Engineer: What is the target?

Analyst: It is a Streptomyces protein containing a peptidoglycan binding-like domain, and the sequence may cover only part of the full protein.

Engineer: The target sequence is: MTYRSHLAAVLTTVALVGGTLATAGPAQAAPNVPNISKGSGNRAGVLCVQRGVNNWAQRTGQGRPLVEDKLFGSKTEAWVKKFQRASRLSVDGIVGKNTGNSILDNLTNDGTWRSACYGYIPSTRR

The starting nanobody is: QVQLVESGGGSVQAGGSLRLSCAASGSLPSNYNIGWFRQAPGKEREGVAALNAFLGVEYYADSVKGRFTVSLDNAKNTVYLQMNSLKPEDTALYYCAADLRGRSLEEFLAGPDYWGQGTQVTVSA

Predicted starting complex, target first:
Amino acid sequence: MTYRSHLAAVLTTVALVGGTLATAGPAQAAPNVPNISKGSGNRAGVLCVQRGVNNWAQRTGQGRPLVEDKLFGSKTEAWVKKFQRASRLSVDGIVGKNTGNSILDNLTNDGTWRSACYGYIPSTRR
Amino acid sequence: QVQLVESGGGSVQAGGSLRLSCAASGSLPSNYNIGWFRQAPGKEREGVAALNAFLGVEYYADSVKGRFTVSLDNAKNTVYLQMNSLKPEDTALYYCAADLRGRSLEEFLAGPDYWGQGTQVTVSA
């Protein structure tokens, strides 16, 4: 009897069981995108990373070094590391939420690109 | 608001082909998702094939890979489903669906915002 009070009573049922919480909060507002790195199958995310890095490179006088081919290979990894270094991020070639935030920031003035990319890039942005 | 009108359904023998069309009318952003779902009798509706109009990325259910091709004519805002090598298990009511909120293709597949009325595809043995 009392063992189920955690589950059913008091609306503290939030935590207990395998039910999905209706108010998932930040997960509903921000996409839950896995990290993107060399060999990623997230073709849209890779395209968005390449575009964001190219925009940053162009703005900083380095041209547009990446072919936006949706393939996260060695050249994309190398330029992600350059981007991370310039952005004072961890230089690991892995696009997690912090690097993803900076990628989206470099898509902000690029027409529809930021909004199109938002759901494919790990980030804490809204 | 968008309206979706399917066409091209019908009856064919196993091994045959059909091409479905879905014309989208109304106000469409440059970034939207559009695609095809199906529901066979006694089964839940499932995503079949879809694409993001801006990024050009596509999805196919495992059961249709290699046989079905989704494509979009941006000038006509019309999505097509080319269905080849049809099997009796492809028999279903096929729905066009869309999402205009700029969500990911995965989020679209989990719950589209807009639905067409459906077109019947029947594949006889």

Where does it sit?

Analyst: Mainly on the target's helical residues T112, W113 and A116 and the loop residues G119 and Y120. Numbering is sequential along each chain, with no antibody scheme. All structures and binding effects here are computed, and none is measured.

In the binder's CDR1, S30 hydrogen-bonds to T112 and N31 rests on A116. In CDR2, F54 lies against T112, W113 and A116, L55 against W113, A116 and Y120, and V57 against A44. In CDR3, S104 meets G119 and Y120, and L105 makes a backbone hydrogen bond to Y120.

Engineer: What does the mutation N31F do?

Analyst: It makes a much poorer predicted binder. The small, polar asparagine sits against the target's A116, but with phenylalanine the complex has no reliable placement. The ring may be too bulky there.

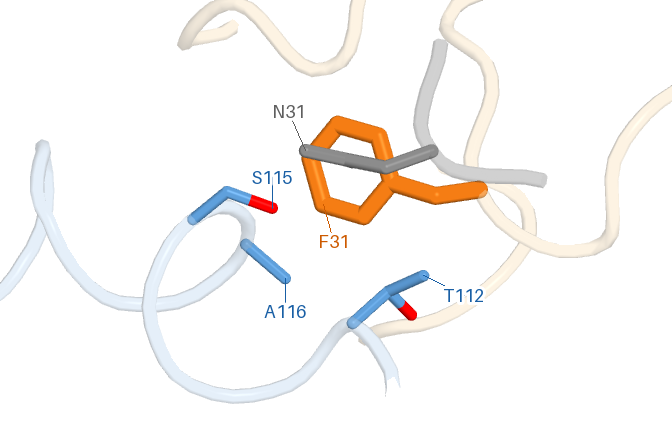
N31F beside target T112, S115 and A116, with the old side chain gray, the new one orange and the target blue. The close-ups each come from a single predicted structure, whose polar contacts are dashed; the discussion ignores those that don't recur across predictions.

Engineer: And F54S?

Analyst: That is expected to hurt badly. Phenylalanine covers the target's T112, W113 and A116, whereas serine yields no dependable pose. A short polar side chain probably leaves this largely nonpolar patch uncovered.

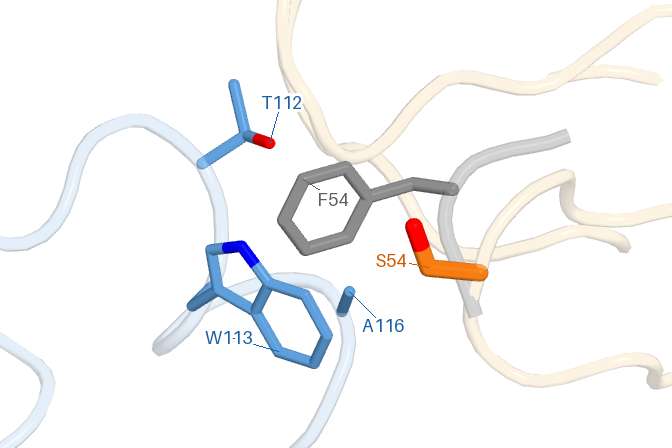
F54S with target T112, W113 and A116.

Engineer: How does G56E fare?

Analyst: It comes out ahead in the prediction and becomes the working design. This CDR2 glycine has no stable contact, while glutamate grazes the target's K70 and the binder shifts. So faint a contact explains little, though replacing a flexible glycine might steady the loop.

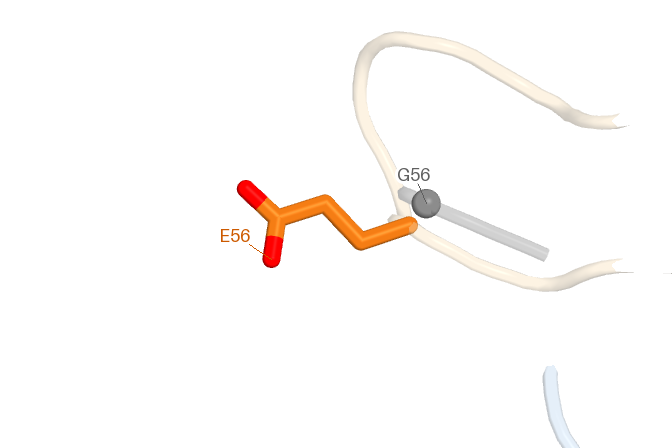
G56E, with no target residue near enough to draw.

Engineer: What about F54Y with E56G?

Analyst: The pair falls far behind in the prediction. Tyrosine keeps the ring's contacts and adds a hydrogen bond to the target's T112 backbone. However, the touch on K70 goes, the pose moves, and binder V57 leaves R43. Since this step also undoes G56E, the hydroxyl cannot be blamed alone.

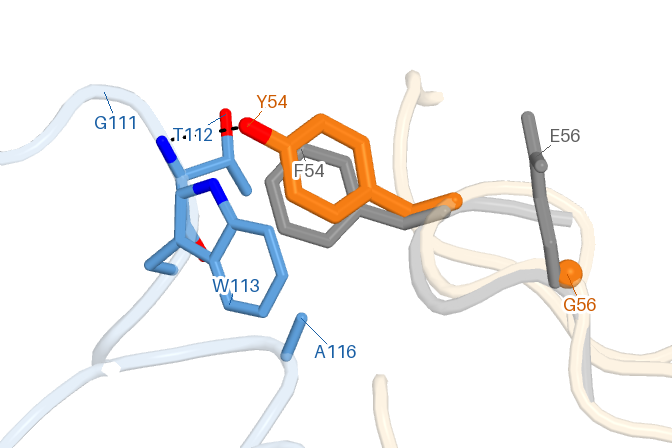
F54Y and E56G near target G111, T112, W113 and A116, with the old binder laid onto the new pose.

Engineer: N52G together with F54L?

Analyst: The result is a far poorer predicted binder. In CDR2, position 52 loses its slight contact with the target's Y120, and leucine at 54 reaches only W113. As the binder moves, its N31 gains a hydrogen bond to S115, L55 trades L47 for A44, and V57 loses R43 and K70. Reduced coverage or a looser loop could be responsible.

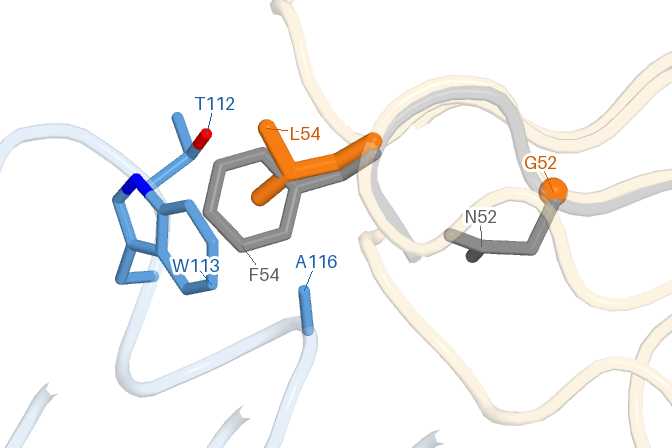
F54L and N52G near target T112, W113 and A116, with the old binder laid onto the new pose.

Engineer: What happens with F54I?

Analyst: It is expected to hurt severely. The phenylalanine's fit over the target's helix gives way to an uncertain placement. Isoleucine is hydrophobic too, so the ring's broad, flat shape seems to matter.

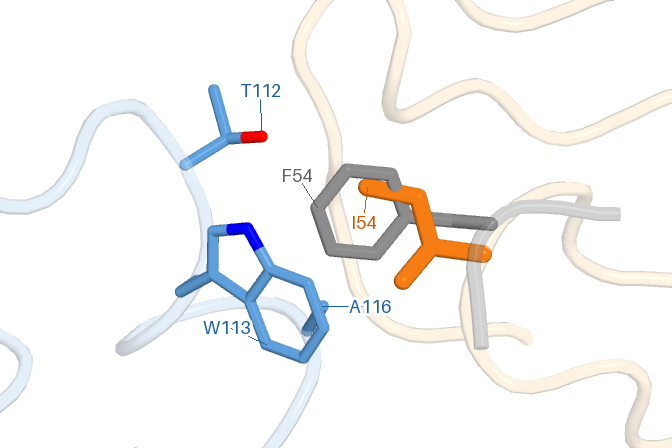
F54I with target T112, W113 and A116.

Engineer: And L105F?

Analyst: This is a better predicted binder, so the working design now carries G56E and L105F. Leucine's backbone hydrogen bond to the target's Y120 is replaced by phenylalanine packing against that residue. Contact between two aromatic side chains plausibly accounts for the gain.

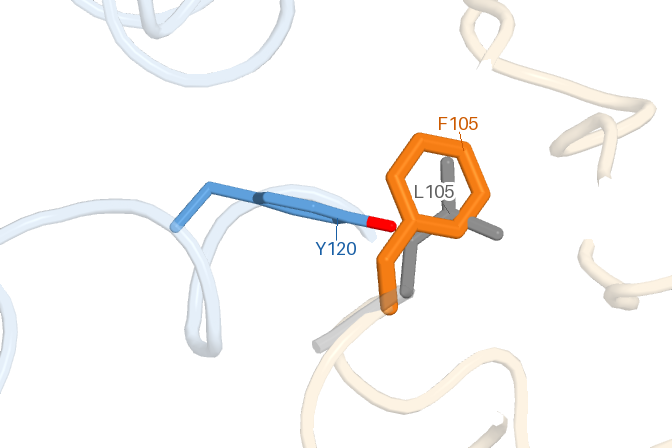
L105F beside target Y120.

Engineer: How about F54T with E106R?

Analyst: Together they come out far behind in the prediction. Threonine hydrogen-bonds to the target's T112 and still meets W113 and A116, while arginine in CDR3 loses glutamate's light contact with S5 and H6. The pose shifts, and binder S30 loses its hydrogen bond to T112. The missing ring is a likely cause, though the mutations are not separated.

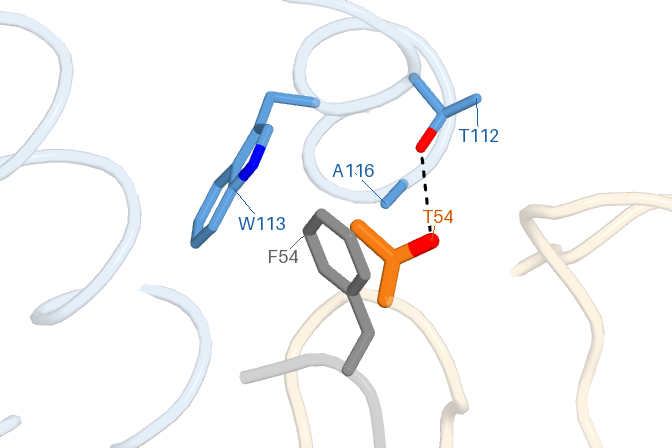
F54T with target T112, W113 and A116.

Engineer: What does E106A do?

Analyst: It comes out about level in the prediction and is not kept. The faint contacts with the target's S5 and H6 disappear, as does binder S30's hydrogen bond to T112. Neither appears essential here.

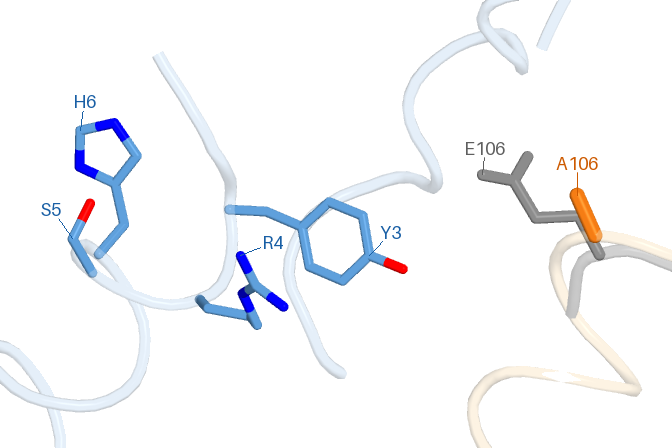
E106A near target Y3, R4, S5 and H6.

Engineer: Next, N31K?

Analyst: Lysine is expected to hurt a great deal. Where asparagine sits snugly on the target's A116, lysine only skims S115 and A116. The binder moves, and its S30 and F54 both lose T112. As with phenylalanine, a larger side chain seems to fit poorly.

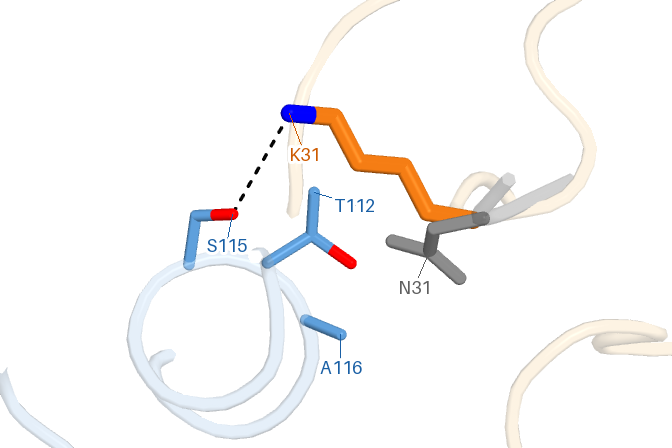
N31K near target T112, S115 and A116.

Engineer: And L55P?

Analyst: It gives a much poorer predicted binder. In the working design, leucine nestles among the target's L47, C48, W113, A116 and Y120, but proline leaves no trustworthy pose. It probably fills less of this hydrophobic pocket and may distort CDR2.

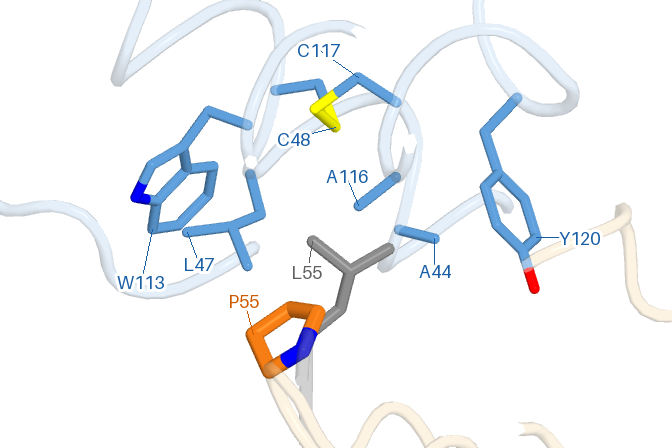
L55P laid onto the earlier design's pose, with target residues including L47, C48, W113, A116 and Y120.

Engineer: What of F54V with E56G?

Analyst: The prediction puts that pair far behind. Valine keeps the target's W113 and A116 but misses T112, and glycine gives up K70. In the shifted pose, binder S30 loses T112, L55 loses L47 and S104 loses G119. The contacts loosen across all three loops, and either mutation could contribute.

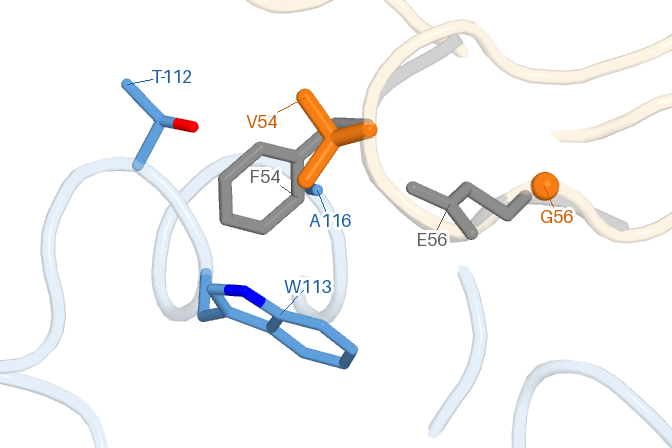
F54V and E56G near target T112, W113 and A116, with the old binder laid onto the new pose.

Engineer: How does F105Y compare?

Analyst: It is an equally good predicted binder, more or less, and phenylalanine stays. The pose shifts, and packing on the target's Y120 gives way to a backbone hydrogen bond. Either aromatic residue seems acceptable, although the contacts do not explain why tyrosine holds level when leucine made the same kind of bond.

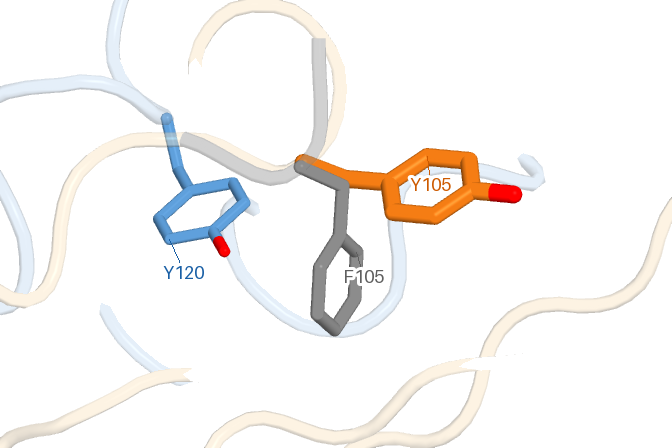
F105Y beside target Y120.

Engineer: And E56K?

Analyst: It is expected to make little difference, so glutamate remains. Both side chains just brush the target's K70. Since reversing the charge is tolerated, attraction to that lysine is unlikely to explain the benefit of G56E. Simply having a residue other than glycine may matter more.

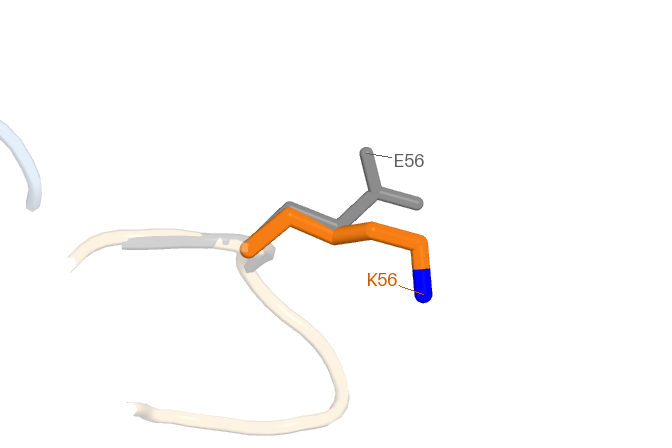
E56K, with no target residue near enough to draw.

Engineer: What about Y59L with E107R?

Analyst: They come out ahead in the prediction, and both join the working design. Neither original residue has a lasting target contact. Now L59 in CDR2 lies against the target's Y3, and R107 in CDR3 lightly touches Q28. Leucine suits an aromatic surface, but the gain cannot be assigned to either mutation alone.

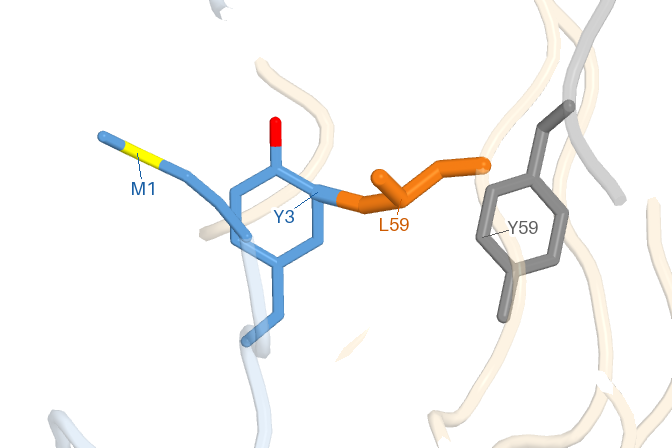
Y59L near target M1 and Y3.

Engineer: How does S104D do?

Analyst: It is a poorer predicted binder. Serine rests on the target's G119, while aspartate meets both G119 and Y120 in a shifted pose. The added contact does not explain the loss, but holding a charge against this uncharged surface may be costly.

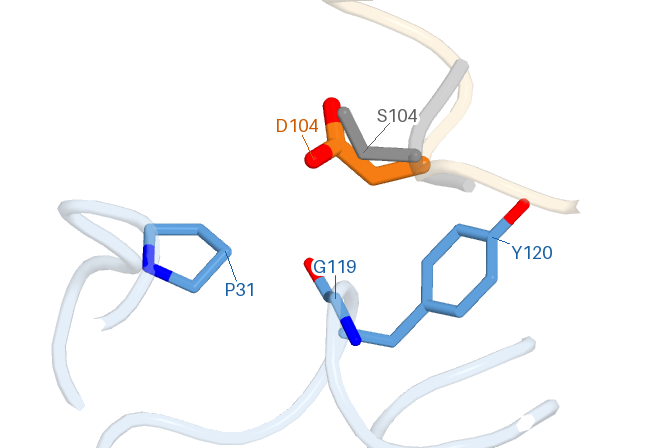
S104D near target P31, G119 and Y120.

Engineer: F54R with L55W?

Analyst: These are expected to hurt greatly. The original pair covers the target's helix and the adjoining pocket, and the variant has no convincing placement. Arginine brings charge to a largely nonpolar patch and tryptophan may overfill the pocket, though their effects cannot be told apart.

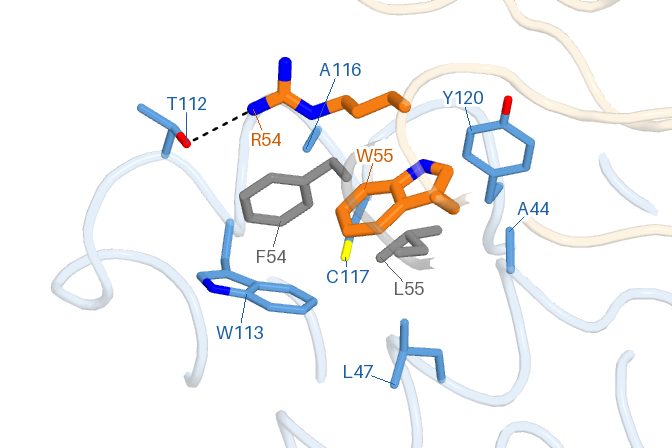
F54R and L55W with target residues including L47, T112, W113, A116 and Y120.

Engineer: And F54T with F105I?

Analyst: This step lands far behind in the prediction. The rings that cover the target's T112, W113, A116 and Y120 are both removed, and no reliable pose remains. Smaller, branched side chains presumably cover too little, but neither mutation is isolated.

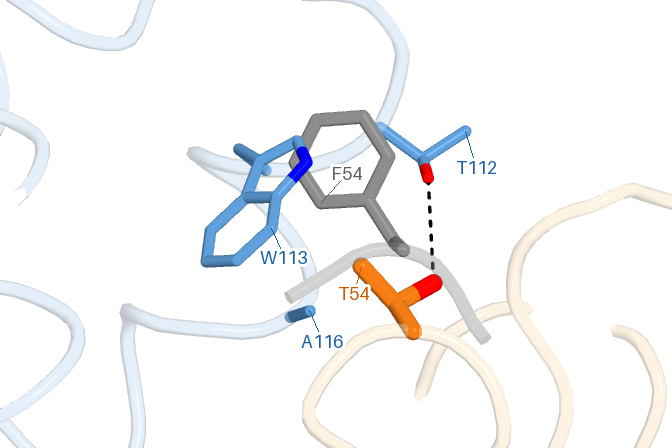
F54T with target T112, W113 and A116.

Engineer: Which design is best overall?

Analyst: The one carrying G56E, Y59L, L105F and E107R. It is a far better predicted binder than the start, and its interface is modelled with confidence.

Its sequence is: QVQLVESGGGSVQAGGSLRLSCAASGSLPSNYNIGWFRQAPGKEREGVAALNAFLEVELYADSVKGRFTVSLDNAKNTVYLQMNSLKPEDTALYYCAADLRGRSFERFLAGPDYWGQGTQVTVSA

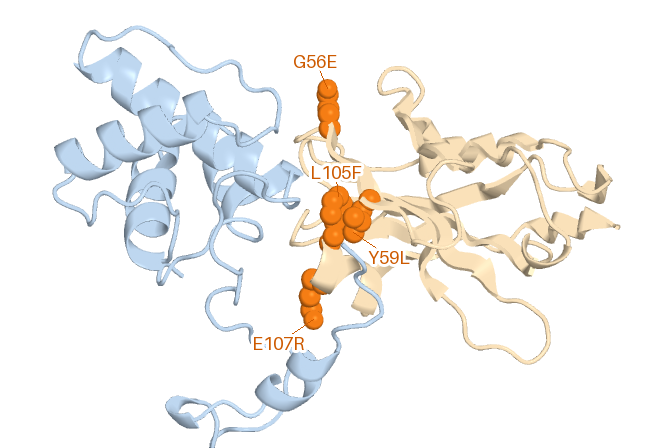
The final complex, with the target pale blue, the binder pale orange and side chains that differ from the start as orange spheres.

Engineer: So what does this target want from a binder?

Analyst: The predictions favor a hydrophobic center in CDR2, with binder F54 across the target's T112, W113 and A116, and L55 in the pocket beside them. They also favor an aromatic residue at binder position 105 by the target's Y120, compact, uncharged residues such as N31 and S104, and glutamate or lysine over glycine at 56.

Around that center, binder V57 meets the target's R43, A44 and K70, E58 forms a salt bridge with R43, R103 makes a backbone hydrogen bond to Y120, and L59, E106 and L109 gather on Y3. These contacts are less well tested, and L59 is favored only in company with R107.

In the binder, the predictions argue against bulk at 31, proline at 55, aspartate at 104 and replacing F54. Every variant lacking that phenylalanine falls far behind in the prediction, even those that gain a hydrogen bond.